Minibinder design against a DUF3846 domain-containing protein

This site on the DUF3846 domain-containing protein mixes two kinds of chemistry. Its helices present aromatic and aliphatic side chains, while its strands and loops scatter acidic groups among nonpolar ones. A binder has to cover the greasy surfaces without leaving carboxylates cut off from water and short of partners. All structures and binding effects here are computed predictions, and none is measured.

Target sequence: MRVYGFKKDEQGFMDIENTLQAEQEFVGGLIECTVLTEEIDLVCNDEGWLIGLEPRVMIRELETIIAGDCFICRHDRQGNFKSIKDEDLELINSKVKPISEEALFKAVLLNYFGLL

Starting binder, 94 residues: MTLRERLFRRLRRPVLESYIRNPDRVEAAFRRLRAHRRRYRGNRRESDEERLERLREAARAFAADPGNPENEEAHYRAIIAYGGFAGVLAAARQ

Co-folded model of the target and the binder:
Amino acid sequence: MRVYGFKKDEQGFMDIENTLQAEQEFVGGLIECTVLTEEIDLVCNDEGWLIGLEPRVMIRELETIIAGDCFICRHDRQGNFKSIKDEDLELINSKVKPISEEALFKAVLLNYFGLL
Amino acid sequence: MTLRERLFRRLRRPVLESYIRNPDRVEAAFRRLRAHRRRYRGNRRESDEERLERLREAARAFAADPGNPENEEAHYRAIIAYGGFAGVLAAARQ
Repeated sequence: MRVYGFKKDEQGFMDIENTLQAEQEFVGGLIECTVLTEEIDLVCNDEGWLIGLEPRVMIRELETIIAGDCFICRHDRQGNFKSIKDEDLELINSKVKPISEEALFKAVLLNYFGLL
Repeated sequence: MTLRERLFRRLRRPVLESYIRNPDRVEAAFRRLRAHRRRYRGNRRESDEERLERLREAARAFAADPGNPENEEAHYRAIIAYGGFAGVLAAARQ
């Protein structure tokens, strides 16, 4: 299964087995699925912030930050994961962006202190 | 210590107090995030509704004894469990 992955200092198309075990191993725990579009999910650790995983991705529309290694894939009408396509990248970038330490700092300042 | 950890330490108490002050606004922000969640095999044992109830219980315990570090920790962890980073941002906007 071809996905778009976000790991520490690394992002891009990656291949993983389409099994729950491989998907849980990628994220480092139980998975949580957030719908980005009708057919595209972001898959992450369901406890990433609680166990102290580092930030990886901001979901633009939700103004939320995903902690831990995560990946983006498609799903079929039965809800099973399937590979993304090369043409999905533009939509993916419109929905998410990698988060940096500076971007996290700016987001907190803007929302808490009004300094941006 | 990471920038994230430093920010959370500095904002922890104000976030807890902000939720107590205006829980409806903070919970509305959390529901927006949870509305995008999709069910999948291997779902966690606890539902969104159960996490929200635990957050409300932890908030009541914190409000009743805010000097108790166990109550402070439980309330903060419940905010993160239900709302993640969006919970911190929503509370900070109060």

At the start, binder helix 1 lies against target F105, V108, Y112 and F113, and helices 4 and 5 cover target W49 and L50. The loop after helix 2 pairs its backbone with target C33 and V35, and its R38 forms a salt bridge with target D41. Each round mutates the current lead, the best binder so far, and mutations carry forward only when a variant takes its place.

Round 1. L3M replaces a helix 1 leucine that rests against target E101 and F105. The variant's predicted binding parallels that of the current lead, so leucine stays. M3 keeps the contact with target E101 but loses F105, which suggests that this particular contact with the ring is dispensable.

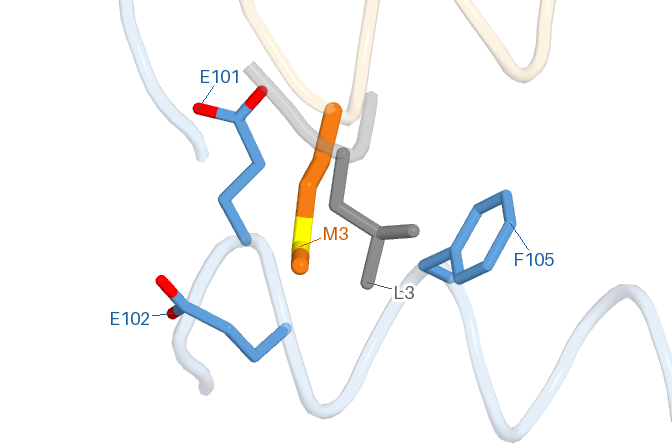
L3M near target E101, E102 and F105, with the old side chain gray, the new one orange and target residues blue. Here and below, any dashes link polar atoms that lie close in one sampled model; the discussion ignores those that don't recur across predictions.

Round 2. L7M, F8I and A81G are made together. L7 sits against target F105 and V108, F8 grazes target W49, and A81 in helix 4 meets target L50. Following these mutations, the binder is predicted to bind far more weakly. No reliable bound structure emerges. Losing an aromatic ring or loosening a helix with glycine could each contribute, but the effects cannot be separated.

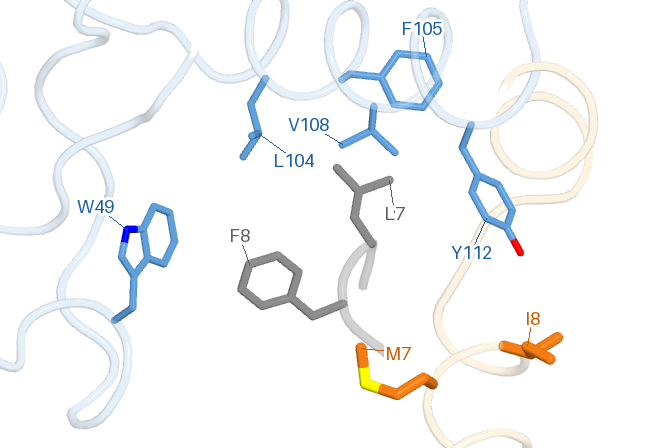
L7M and F8I overlaid on the earlier pose, near target W49, F105 and V108.

Round 3. R77Y changes a helix 4 arginine that lies against target L50. Carrying R77Y, the binder is expected to attach much less firmly, and its placement becomes uncertain. Arginine's flexible stem may cover the leucine in a way a rigid ring cannot, and its charge may suit nearby target E47.

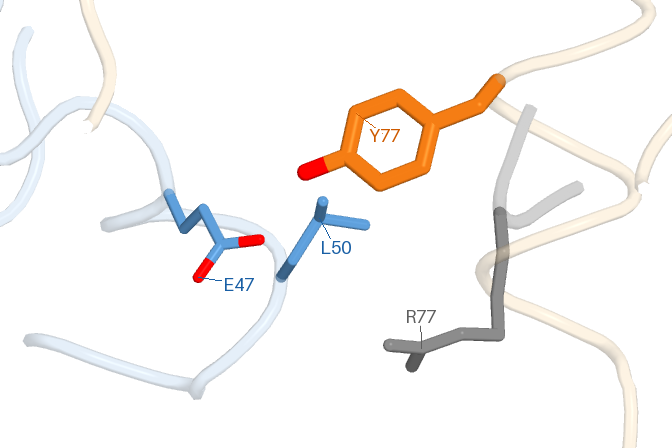
R77Y overlaid on the earlier pose, beside target E47 and L50.

Round 4. L3E and R4L in helix 1 accompany G42N in the loop. L3 touches target E101 and F105, and G42 skims target L20. R4 leans on target W49 and G52 and hydrogen-bonds to the target backbone at G52 and L53. For this binder, the combination greatly hinders predicted binding. The new contacts are unresolved, but leucine cannot make arginine's side-chain hydrogen bonds, and E3 may repel target E101.

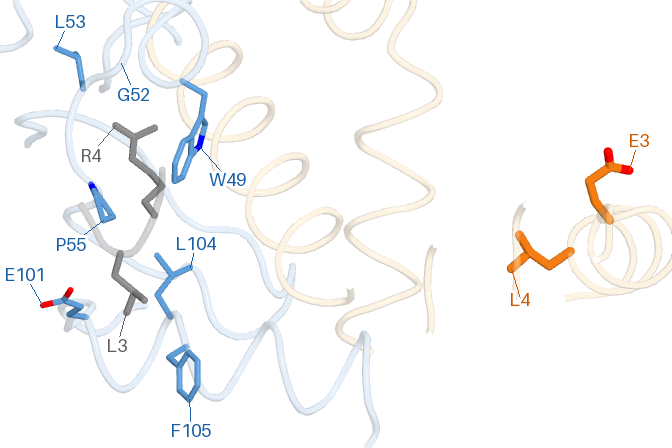
R4L and L3E on the earlier pose, with target W49, G52, L53 and E101.

Round 5. R41E reverses the charge of a loop residue that has no consistent contact with the target. The variant's modelled binding falls far below that of the current lead, and no dependable pose is found. Direct contacts do not explain this, though longer-range repulsion from target E32 and D46 is plausible.

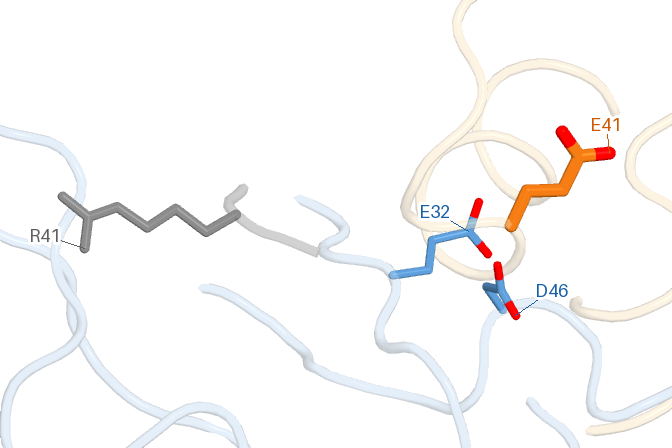
R41E on the earlier pose, near target E32 and D46.

Round 6. P14I, R32P and L89N alter helices 1, 2 and 5. P14 rests on target Y112, while R32 brushes target L62 and L89 brushes target E63 and N111. Following these mutations, the binder is predicted to bind more weakly. Its position on the target is unclear. Proline may disrupt helix 2, and asparagine favors a helix less than leucine does, but neither is tested alone.

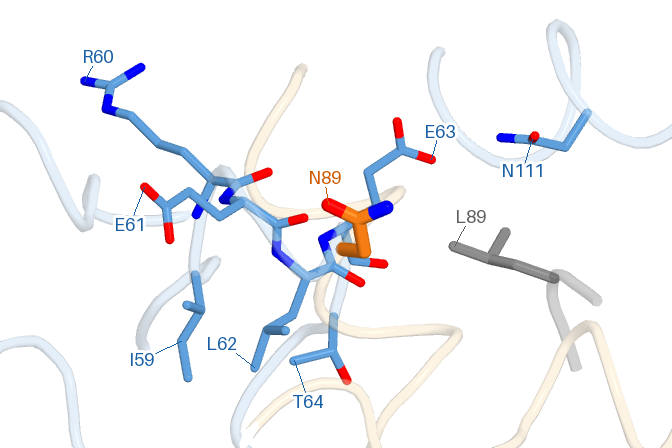
L89N overlaid on the earlier pose, near target L62, E63 and N111.

Round 7. L3F, R44P and I80V touch three parts of the interface. L3 meets target E101 and F105, loop residue R44 forms a salt bridge with target E32, and I80 in helix 4 covers target W49 and L50. Carrying all three, the binder is expected to attach far less firmly, with no well-defined pose. Proline cannot keep the salt bridge and valine offers less nonpolar surface, either of which might matter.

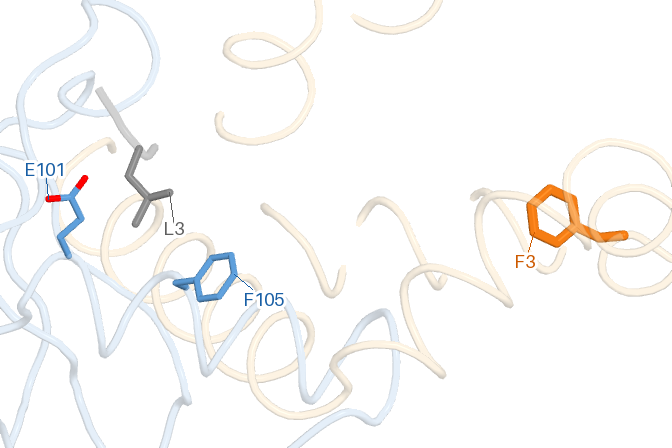
L3F on the earlier pose, beside target E101 and F105.

Round 8. A35R lengthens a residue just after helix 2 that makes no lasting target contact. For this binder, A35R helps predicted binding, and the variant becomes the current lead. R35 only grazes target E61 and L62, but its neighbors shift. The backbone pairing with target V35 passes from binder H36 to R37, H36 meets target T34, and binder T2 gains a hydrogen bond to target E101. Binder L33 loses target T64, and binder R34 loses its salt bridge with target E32. The benefit may come from the resettled loop or from added positive charge near an acidic surface.

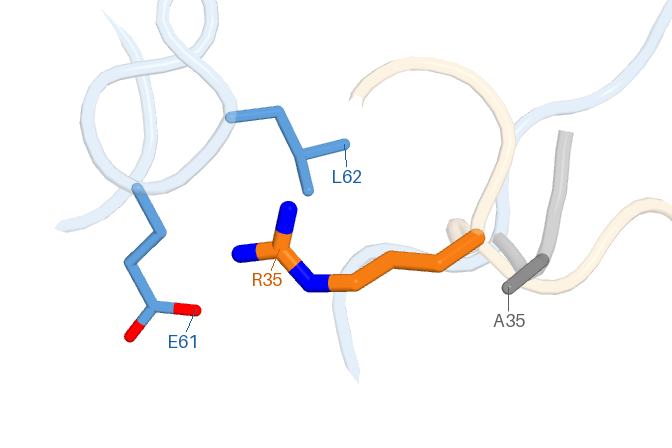
A35R beside target E61 and L62.

Round 9. G42K puts a long, charged side chain on a loop glycine that lightly touches target L20. The variant's predicted binding underperforms the current lead by a wide margin, leaving no trustworthy pose. So slight a contact does not explain the drop. In this sequence background, the loop may rely on glycine's flexibility.

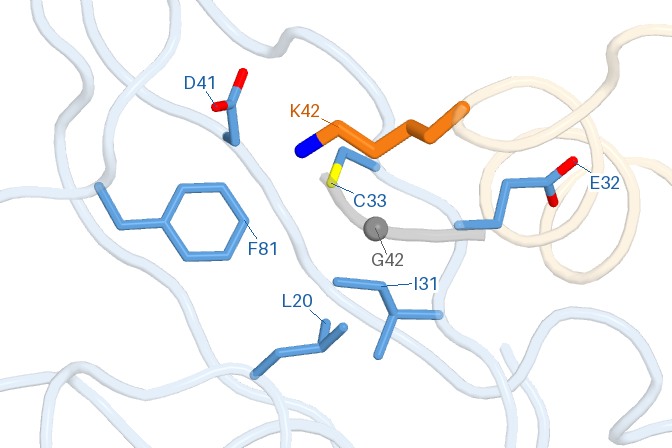
G42K overlaid on the earlier pose, near target L20, I31 and F81.

Round 10. R10Y and R37K are combined with G42K. R10 in helix 1 skims target F113 and L115, R37 lies against target V35 and pairs with its backbone, and G42 grazes target L20. Following these mutations, the binder is computed to bind much more weakly, and the new contacts are uncertain. G42K alone is already costly in this lead, so little can be concluded about the other two.

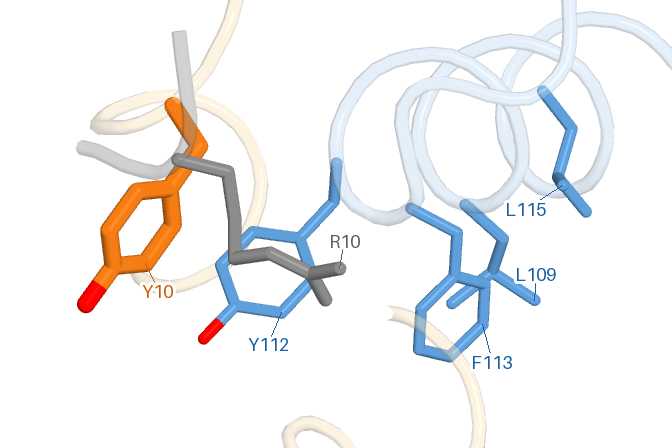
R10Y near target L109, Y112, F113 and L115.

Round 11. L7F, G42M and R93Y introduce bulky, uncharged side chains. L7 contacts target F105 and V108, G42 brushes target L20, and R93 in helix 5 rests on target Y112 in this lead. Carrying these mutations, the binder is expected to attach far less firmly. With no reliable structure, crowding at position 7 and a less flexible loop remain conjectures.

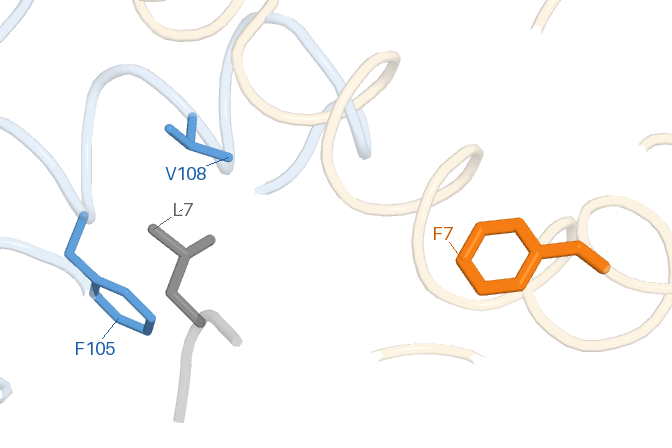
L7F on the earlier pose, beside target F105 and V108.

Round 12. R93M removes the charge from the helix 5 residue lying against target Y112. For this binder, the mutation hinders predicted binding. M93 still meets that ring, but binder T2 loses its hydrogen bond to target E101, and binder R39 loses contact with target D41 and G79. Local packing does not explain the result, which may reflect a shift in how the whole binder sits.

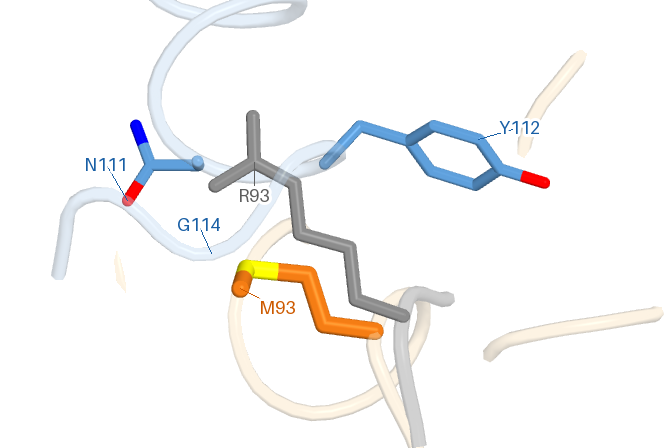
R93M near target N111, Y112 and G114.

Round 13. R10F, R45Y and L89M come together. R10 lightly touches target F113 and L115, loop residue R45 forms a salt bridge with target D46, and L89 now sits against target V108. The variant's modelled binding greatly underperforms the current lead, and no clear pose forms. Losing the salt bridge and two positive charges against an acidic target is a plausible cause, though no mutation is isolated.

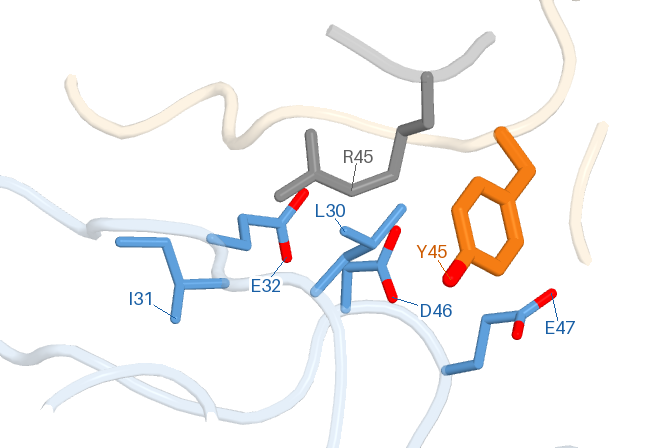
R45Y overlaid on the earlier pose, near target L30, E32 and D46.

Round 14. H36I replaces the loop histidine that lies against target T34 and L62. Following H36I, the binder is predicted to bind far more weakly and cannot be placed with confidence. A branched, nonpolar side chain may fit poorly where a flat, polar ring sits, disturbing the adjacent backbone pairing.

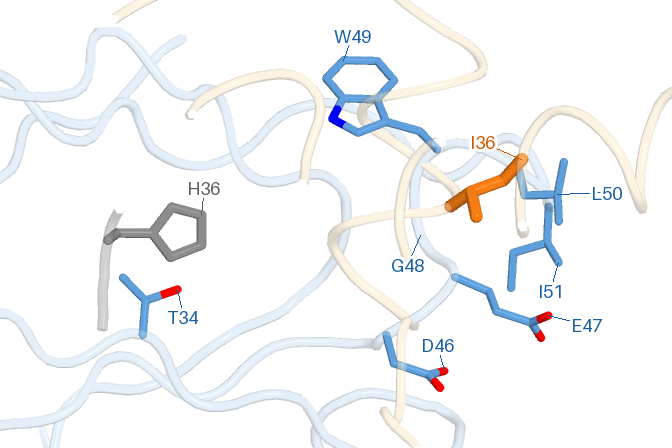
H36I on the earlier pose, with target T34, D46 and W49.

Round 15. R34Y, R37H and A92V are combined. R34 in helix 2 has no stable target partner, R37 pairs with and rests against target V35, and A92 in helix 5 touches target Y112. Carrying these mutations, the binder is expected to attach much less firmly. The new contacts are unresolved. Two positive charges again disappear, and valine may crowd the target tyrosine, so the cause could be shared.

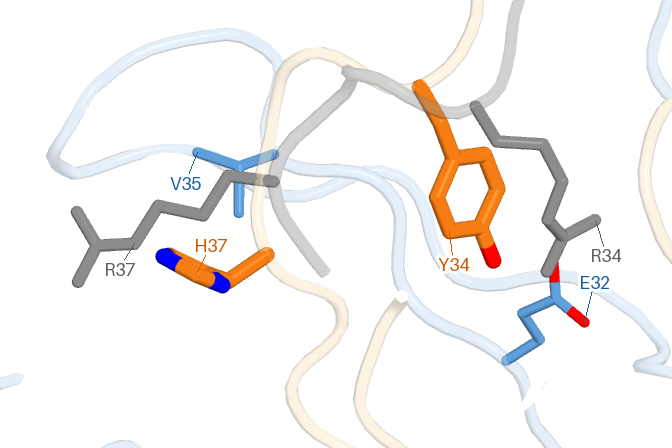
R37H and R34Y near target E32 and V35.

Round 16. T2K, F8K and R93E each change a charge. T2, just before helix 1, hydrogen-bonds to target E101, F8 now rests against target W49, and R93 meets target Y112. For this binder, the set severely hinders predicted binding and leaves no dependable pose. Lysine may be a poor substitute for the nonpolar ring at position 8, although its share of the loss is unknown.

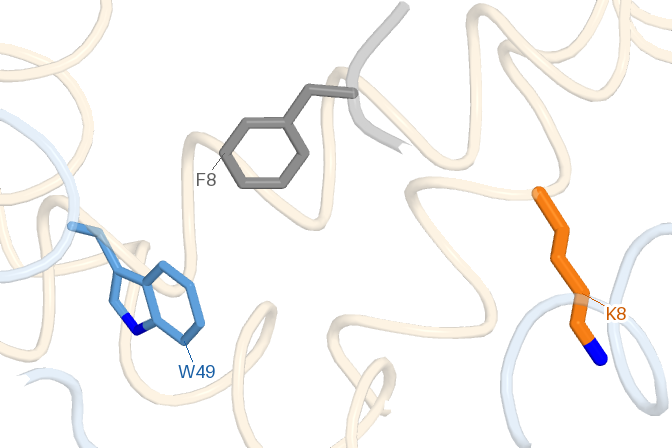
F8K overlaid on the earlier pose, beside target W49.

Round 17. L3H, R37W and A92G alter helix 1, the loop and helix 5. L3 contacts target E102 and F105, R37 pairs with target V35, and A92 touches target Y112. The variant's computed binding falls far short of the current lead, and its bound arrangement is uncertain. Possible causes include a more polar position 3, a bulky ring at the strand pairing and a helix weakened by glycine.

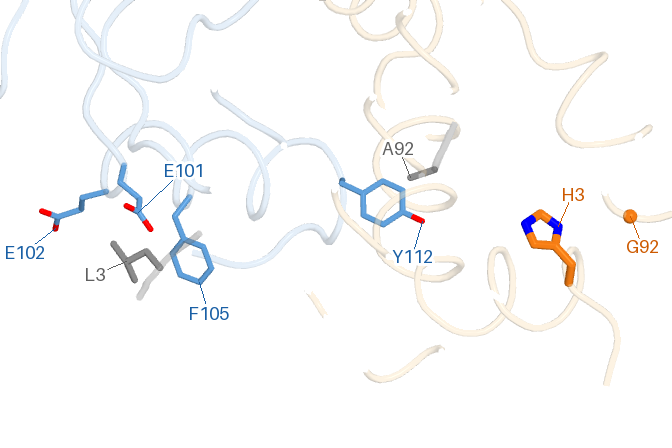
L3H and A92G on the earlier pose, near target E102, F105 and Y112.

Round 18. L7V, F8Y and I20V all fall in helix 1. L7 lies against target F105 and V108, F8 rests on target W49, and I20 makes no regular target contact. Following these mutations, the binder is predicted to bind far more strongly and becomes the current lead. V7 keeps both partners and adds target L109, while Y8 only grazes target W49. Binder L3 gains target K106, binder R4 gains target F105, and binder R34 regains its salt bridge with target E32. Hydrogen bonds from binder T2 and R4 to target E101 disappear, as does binder R39's contact with target D41. The smaller valine may let helix 1 settle more snugly, but the credit belongs to the three mutations together.

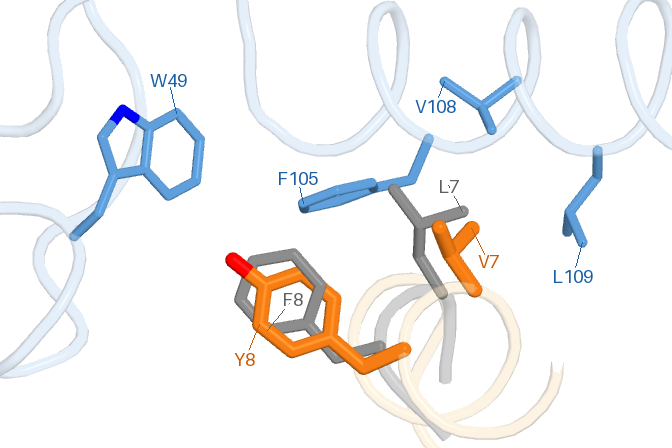
L7V and F8Y near target W49, F105, V108 and L109.

Round 19. G42K is combined with Y76W and R93D. G42 skims target L20, Y76 in helix 4 has no persistent target contact, and R93 lies against target Y112. Carrying these mutations, the binder is expected to attach more firmly, and it becomes the current lead. D93 hydrogen-bonds to target Y112, K42 only skims target L20, and W76 finds no steady partner. Binder L33 gains a backbone hydrogen bond to target T64, while binder R34 loses its salt bridge with target E32. Aspartate is a good acceptor for a tyrosine hydroxyl and may contribute, though it is not tested alone. The contacts do not explain why G42K, so costly in round 9, is accommodated here.

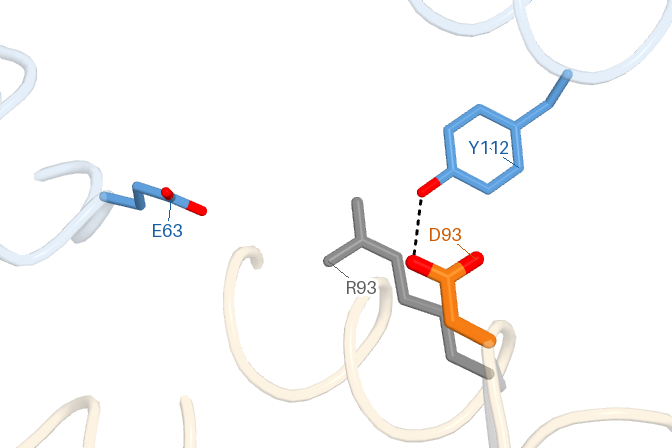
R93D near target E63 and Y112.

The best design overall is the round 19 variant, which carries L7V, F8Y, I20V, A35R, G42K, Y76W and R93D. Its predicted binding is far better than that of the starting binder, and its interface is modelled with confidence.

Final sequence: MTLRERVYRRLRRPVLESYVRNPDRVEAAFRRLRRHRRRYRKNRRESDEERLERLREAARAFAADPGNPENEEAHWRAIIAYGGFAGVLAAADQ

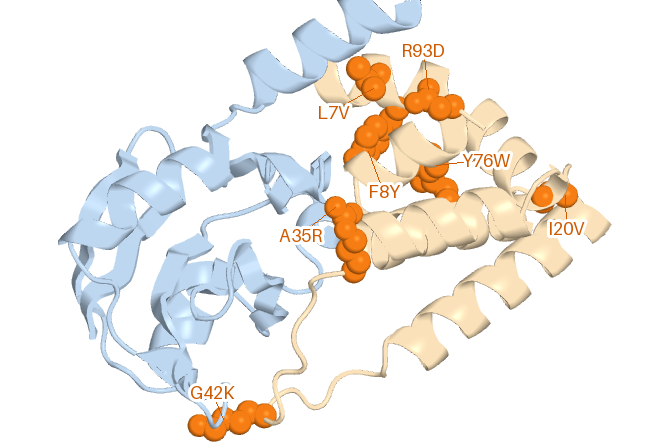
The whole final complex, with the target pale blue, the binder pale orange and side chains that differ from the start as orange spheres.

The predictions favor a binder that meets the target's helices with well-fitted, largely nonpolar surfaces. A compact aliphatic residue at binder position 7 suits target F105, V108 and L109, and an aromatic ring appears preferable at position 8, though both inferences rest on combined mutations. Binder L11, I80, F85 and L89 extend this cover across target W49, L50, V108, Y112 and F113. At the edges, binder R4 bonds to target E101 and the L53 backbone, binder R77 lies on target L50, and binder D93 offers an acceptor to target Y112.

Along the target's strands, the predictions favor an arginine-rich loop. Binder H36 and R38 pair with the backbone of target V35 and C33, and binder Y40 nestles among target L20, I31, C33 and F81. Binder R37, R38 and the helix 3 residue R51 form salt bridges with target E32, D41 and D46, respectively, and arginine at binder position 35 helps predicted binding on its own.

The clearest changes to avoid are those predicted to weaken binding singly: H36I, R41E, R77Y and, less severely, R93M. Variants with new prolines or helical glycines also fare poorly, although always alongside other mutations. Lysine at binder position 42 appears to depend on its background, so the predictions support it only together with the other mutations of the final design.